Engineer: The target is a DUF5063 domain-containing protein from Streptomyces.

Target sequence: MADHGDRERFLDLGETVLGMLGYLRELLLDLPIPVSLPDFVGEDGPNHEAVIALDRARHLIEEEPIPEMRQTAYGHLILEWLTAYEMLVLRQLAGPAPWRLDAAQFAIARFTTIAEMIENGELDDDES

Starting minibinder: MDKELAREIIKKLVEIRRKTKEPNNKIDFLILMLHMYIDNDDVDKEDIDLVFERAKEIIEKNR

The two are predicted to dock like this:
Amino acid sequence: MADHGDRERFLDLGETVLGMLGYLRELLLDLPIPVSLPDFVGEDGPNHEAVIALDRARHLIEEEPIPEMRQTAYGHLILEWLTAYEMLVLRQLAGPAPWRLDAAQFAIARFTTIAEMIENGELDDDES
Amino acid sequence: MDKELAREIIKKLVEIRRKTKEPNNKIDFLILMLHMYIDNDDVDKEDIDLVFERAKEIIEKNR
């Protein structure tokens, strides 16, 4: 049983999570009242304010003139992203526990499902 | 592996990112992990060794 694939999976998931952040950034900019996220990684390294900005965005979404189901979905996207990202961070800081990559991948799957619902218009409230 | 080496690798990765002018999530993740190593005294040694290895491979391919 080869454990080396687990480390390659770590790097692959990291790349995926940053791609998901890109999607989330564009989604928030398309809101009726656009919400801007700072770059997470700039030319000089990580932007430490980016996590705070994500948490702030969760609360700003509650004030958007959009259906409540879409507000909830956007908030869940941010939480699932944070979950996936934090599992990768914990893997580096606290060690490679076997569940952390699985938990990150599960959060990615939930993120993807929610994103698909948004893209398909499934969360739009047509009842007026 | 020491923090000064990590800082030098980050500089080279940033230069590669700047020269290509396209987002590269793999490079960005490596930069994030290297900064985390610099900012923390107690990171997983095997994971950080892999991060250094992959960063050096990218730097060598872009010489």

Every structure and binding outcome here comes from computation, not experiment.

What do the binder replacements N25G, L32V and H35K do?

Analyst: Predicted affinity rises, making this candidate the current lead. All three sit in helix 2. Gly25 only grazes target Glu15 and Leu18, where asparagine packed. The smaller Val32 trades target Leu18 and Val41 for Tyr85, and Lys35 keeps target Pro46 but leaves Gly45. Binder Arg17 also gains a salt bridge to target Asp39. Less bulk may help the helix settle, though no replacement is isolated.

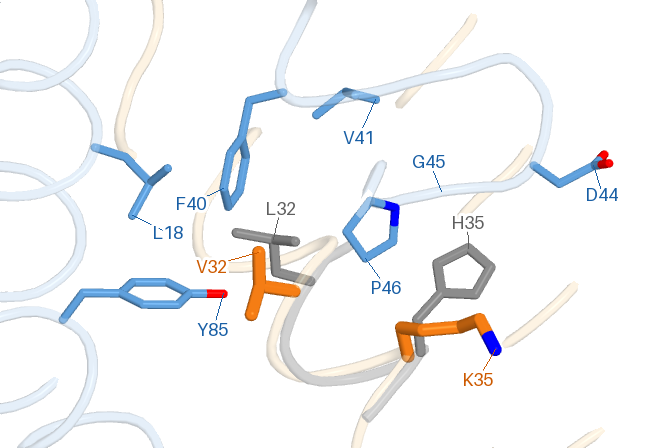
L32V and H35K near target Phe40, Pro46 and Tyr85, with old side chains gray, new ones orange and target residues blue. In every panel, a dashed line is a polar contact in that particular model; only those that persist from model to model count as bonds in the text.

Engineer: What about M36L and D49A?

Analyst: The modelled interface improves, and both carry forward. In helix 2, Leu36 keeps methionine's contacts with target Val89 and Gln92 but loses Leu93. Position 49, in helix 3, has no lasting contact either way. The contacts don't explain the gain.

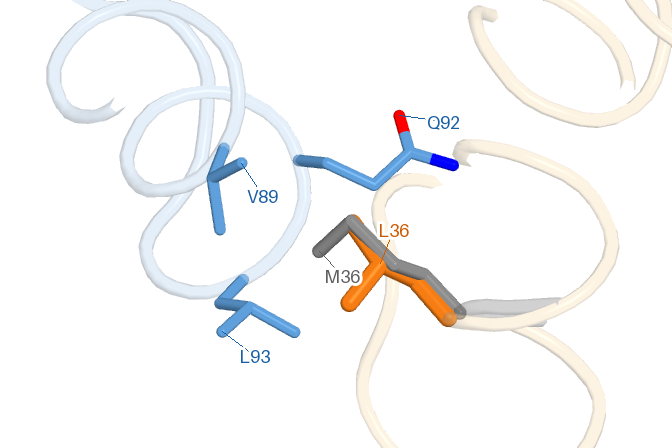
M36L beside target Val89, Gln92 and Leu93.

Engineer: And D39Y with D42L?

Analyst: Predicted affinity holds about level, so the current lead stays. Tyr39 in helix 2 gains a hydrogen bond to the target's Gly45 backbone, and loop residue Leu42 rests against target Gln92. Binder Arg17 loses its salt bridge, perhaps offsetting those gains.

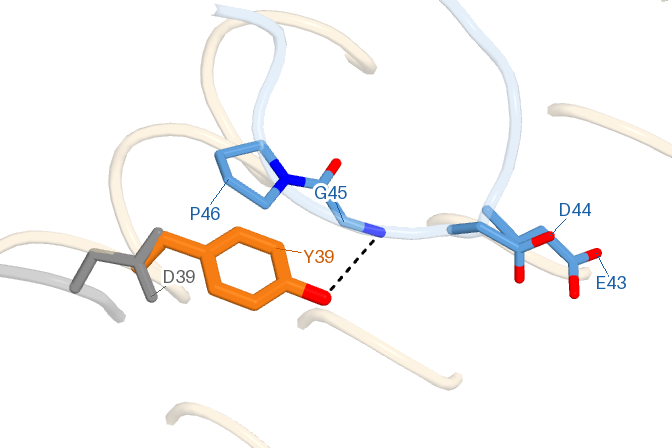
D39Y near target Gly45 and Pro46.

Engineer: How do G25F, D28V and D42I fare?

Analyst: Predicted affinity falls sharply, and they are dropped. Phe25 presses against target Glu15, Leu18 and Gly19, which glycine only brushed. Val28 keeps aspartate's partners, and Ile42 meets target Gln92. A ring at binder position 25 may crowd the helix's approach, despite adding contact.

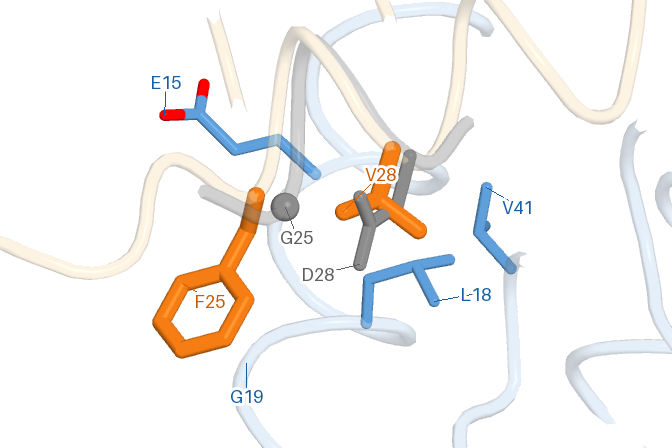
G25F and D28V with target Glu15, Leu18, Gly19 and Val41.

Engineer: What happens with V14E and D42L?

Analyst: Predicted affinity increases, and this becomes the current lead. In helix 1, Glu14 gives up valine's faint contact with the target's Val41 to Glu43 loop. Leu42 makes a backbone hydrogen bond to target Gln92, which aspartate hardly reached. The pose shifts, bringing binder Phe29 against target Glu15 and binder Val32 against target Val41 and Gly45, so the benefit may come from overall reseating.

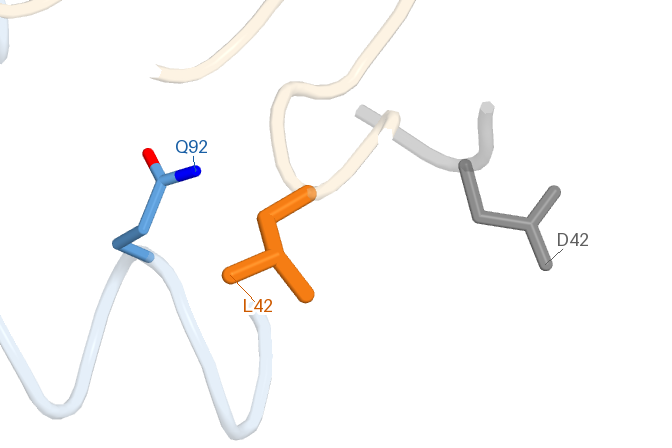
D42L beside target Gln92, with the old binder laid onto the new pose.

Engineer: What about L30A, D39Y and I48A?

Analyst: The modelled interface improves, and all three join the current lead. Ala30 in helix 2 loses a slight touch on target Glu15, which now forms a salt bridge with binder Lys26. Tyr39 still lies against target Asp44 but removes a negative charge beside it, plausibly easing repulsion. Position 48 in helix 3 has no stable contact before or after. The credit can't be divided.

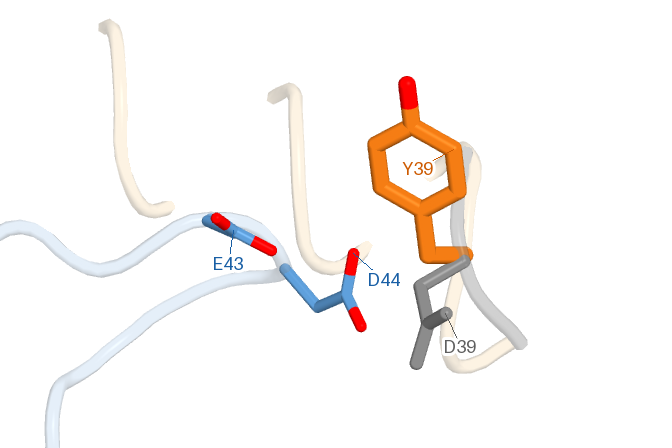
D39Y near target Glu43 and Asp44.

Engineer: And L5E, P23R and F52I?

Analyst: Predicted affinity is essentially unchanged, and none is kept. In a binder loop, Arg23 gives up proline's contact with target Gly22 and sits near the similarly charged target Arg25. Binder Lys26 loses its bridge, while positions 5 and 52 remain off the interface.

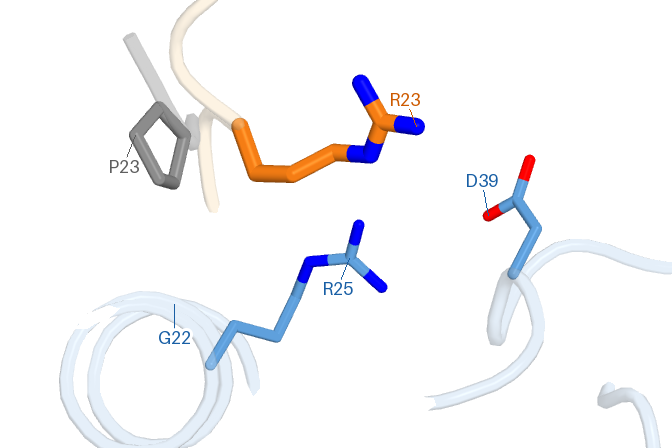
P23R with target Gly22, Arg25 and Asp39.

Engineer: What do R17K, F29W and K35W do?

Analyst: The modelled interface deteriorates badly, so the current lead stands. In helix 1, Lys17 loses arginine's bridge to target Asp39 and its packing against Val41, suggesting that positive charge alone is insufficient. Trp35 loses lysine's hydrogen bond to the target's Gly42 backbone. Trp29 keeps phenylalanine's neighbours but may fit them less well.

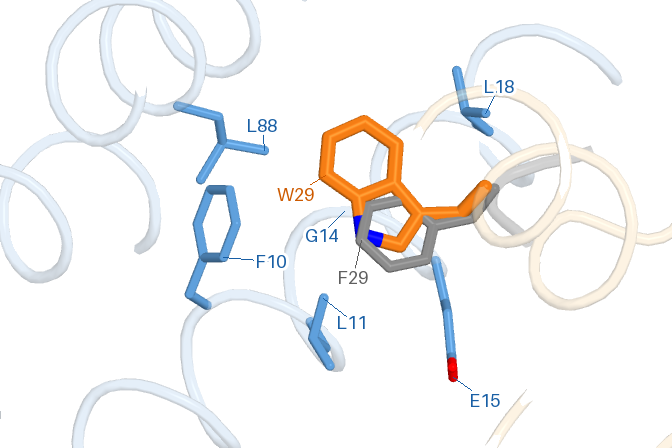
F29W among target Phe10, Leu11, Gly14, Glu15 and Leu18.

Engineer: How about R17D, K26H and L50W?

Analyst: Predicted affinity decreases greatly, and the candidate is set aside. Asp17 and His26 lose the bridges to target Asp39 and Glu15, so these acids probably miss their positive partners. In helix 3, Trp50 contacts target Leu11 instead of His4 and Arg7.

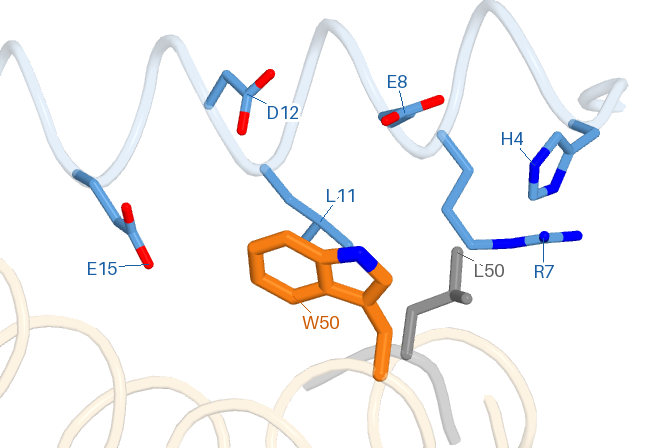
L50W near target His4, Arg7 and Leu11.

Engineer: And G25Y, E46D and D47G?

Analyst: A steep fall in predicted affinity rules them out. Tyr25 puts a ring against target Leu18 and Gly19, again possibly crowding them. In helix 3, Asp46 gains a bridge to target Arg7, but Gly47 forfeits bridges to target Arg7 and Arg91. The binder's Lys26 bridge disappears too.

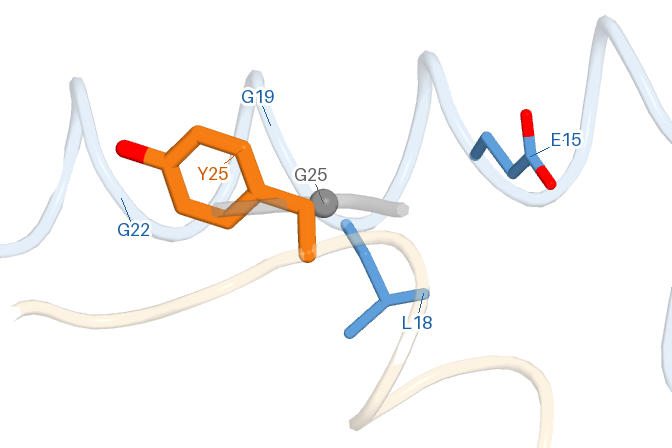
G25Y beside target Leu18 and Gly19.

Engineer: What happens with K26S and F29K?

Analyst: The modelled interface deteriorates severely, and neither is kept. No reliable pose emerges, so the new contacts are unknown. Serine removes the charge paired with target Glu15, and lysine would bring a charge into the largely nonpolar patch of target Phe10, Leu11 and Leu18. Either could be costly.

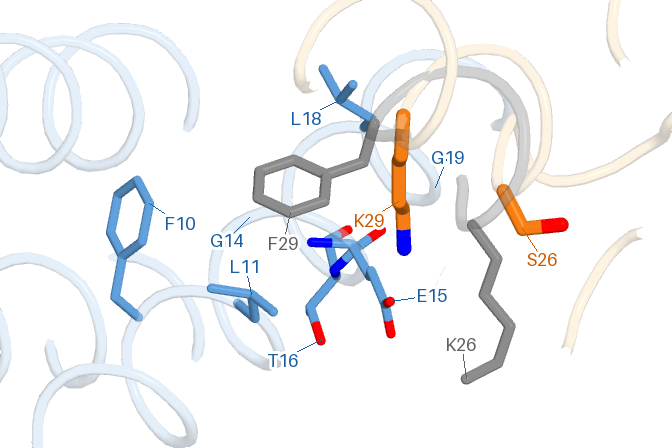
F29K and K26S near target Phe10, Leu11, Glu15 and Leu18, with the variant laid onto the earlier design's pose.

Engineer: What about Y39L, D47V and L50I?

Analyst: Predicted affinity falls, leaving the current lead in place. Leu39 still meets target Asp44, and Ile50 adds target Glu8 and Leu11. Val47 touches target Arg7 but cannot reproduce aspartate's bridges, and binder Leu42 loses its hydrogen bond. Extra packing and a new bridge from binder Asp44 to target Arg91 apparently don't compensate.

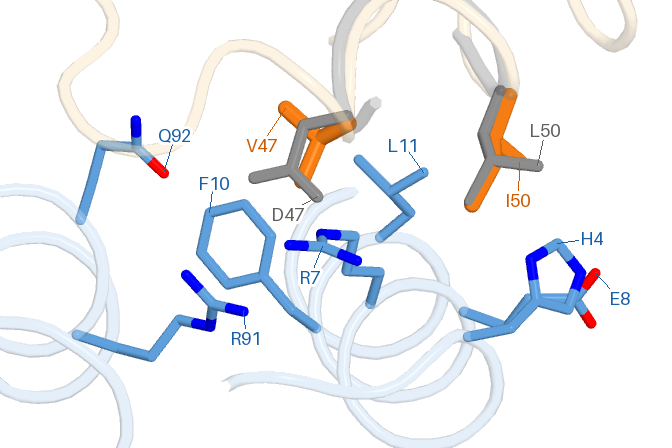
L50I and D47V with target Arg7, Glu8, Leu11 and Arg91.

Engineer: How do G25V, D44Y and E46Y fare?

Analyst: Predicted affinity decreases sharply, so they are discarded. Val25 leans on target Leu18, while binder Pro23, Lys26 and Phe29 lose contacts, as if the helix were nudged away. Loop residue Tyr44 swaps a bridge to target Arg7 for contact with Gln92, and Tyr46 stays against that arginine.

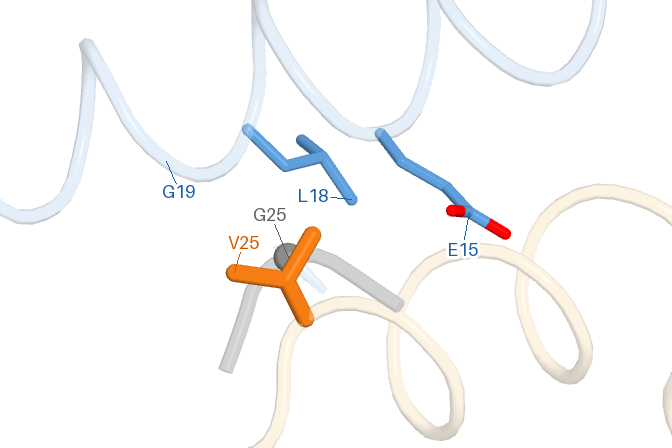
G25V beside target Glu15, Leu18 and Gly19.

Engineer: And F29M, K35R and V51D?

Analyst: The modelled interface deteriorates greatly, and the current lead remains. Met29 keeps the same neighbours but lacks a rigid aromatic face. Arg35 hydrogen-bonds to the target backbone at Glu43 as well as Gly42. In helix 3, Asp51 exchanges packing against target Leu11 for a bridge to Arg7. Binder Val32 and Leu36 lose contacts with the target loop, so poorer nonpolar packing may outweigh the polar gains.

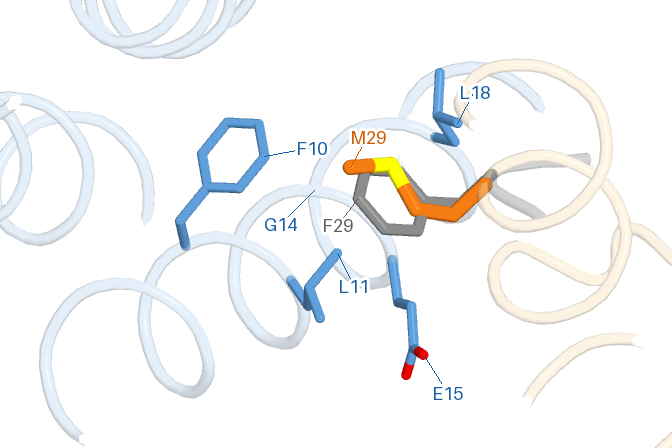
F29M among target Phe10, Leu11, Gly14, Glu15 and Leu18.

Engineer: What do I16V and I38V do?

Analyst: Predicted affinity barely moves, and neither carries forward. These conservative trims, in helices 1 and 2, affect positions without persistent target contact.

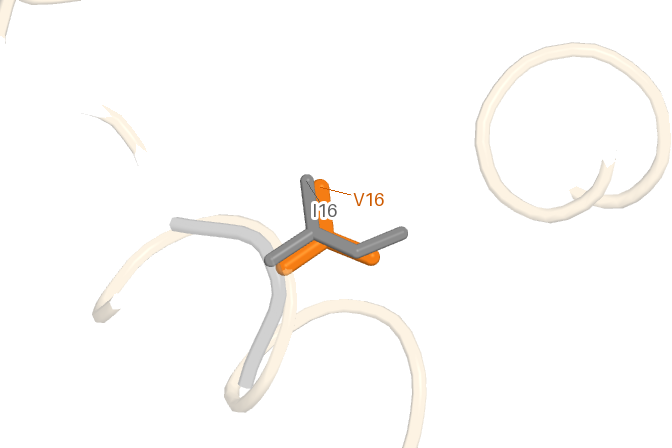
I16V, with no target residue close enough to draw.

Engineer: What about P23R and F52I without L5E?

Analyst: The modelled interface is comparable to the current lead's, so neither is adopted. Arg23 again leaves target Gly22 for the vicinity of Arg25, binder Lys26 loses its bridge, and Ile52 stays off the interface. L5E appears to matter little.

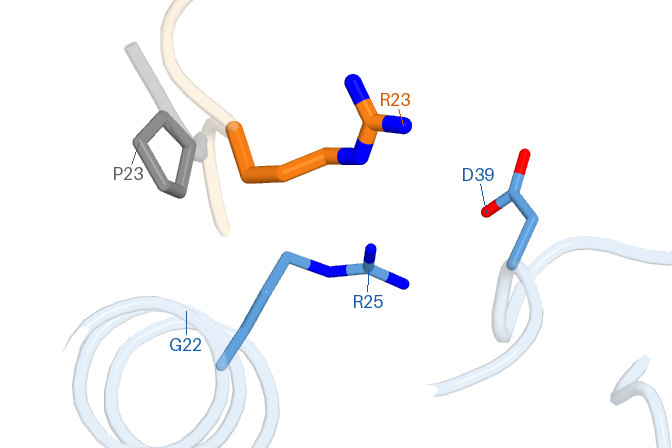
P23R near target Gly22, Arg25 and Asp39.

Engineer: And P23R with N24D?

Analyst: Predicted affinity stays about the same, and the current lead holds. Arg23 loses proline's contact with target Gly22, while its loop neighbour Asp24 just brushes target Glu15 and Gly19. The proline seems dispensable.

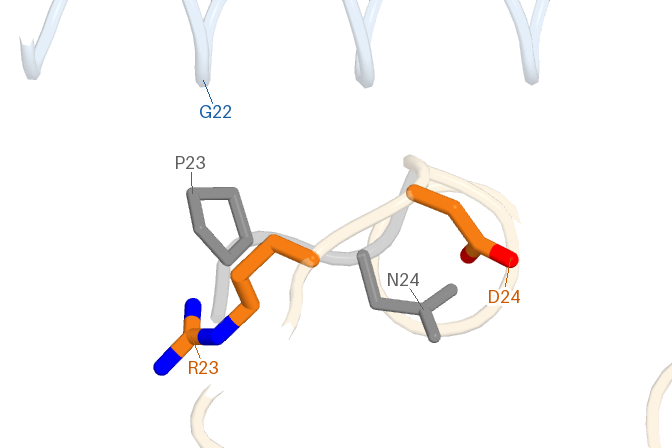
P23R and N24D near target Gly22.

Engineer: Which design is best overall?

Analyst: The current lead, carrying V14E, N25G, L30A, L32V, H35K, M36L, D39Y, D42L, I48A and D49A. Its predicted affinity is far above the starting design's, and its interface is confidently modelled.

Final sequence: MDKELAREIIKKLEEIRRKTKEPNGKIDFAIVMLKLYIYNDLVDKEDAALVFERAKEIIEKNR

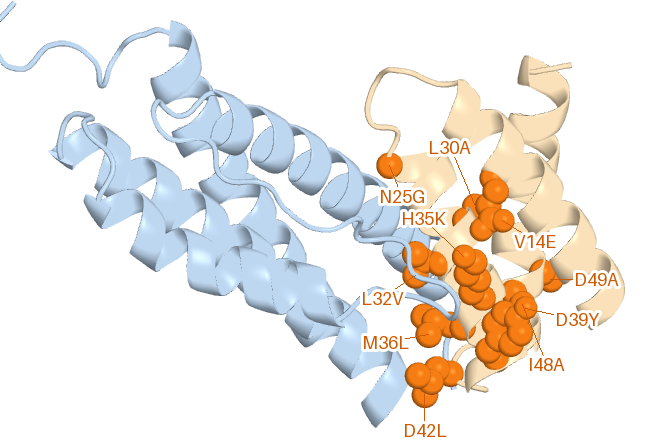
The final complex, with the target pale blue, the binder pale orange and side chains that differ from the start as orange spheres.

Engineer: What does this target want from a binder?

Analyst: The predictions favor a closely seated helix 2, with Phe29 on the target's Phe10, Leu11 and Leu18 patch and tiny Gly25 beside it. Along the target's Phe40 to Pro46 loop, they favor aliphatic Val32 and Leu36, hydrogen-bonding Lys35 and uncharged Tyr39.

Complementary charges surround this core. Binder Arg17 pairs with target Asp39, binder Asp44 and Asp47 with target Arg7, and Asp47 also with target Arg91. Binder Arg54 meets target Glu8, Asp12 and Glu15. The binder's Lys26 bridge seems less essential, since some candidates lose it without a predicted cost.

Because replacements come in groups, rules for single positions are inferences. Still, the predictions argue against bulk at binder position 25, replacing Phe29, or giving up Arg17 or Asp47, even when new contacts appear elsewhere.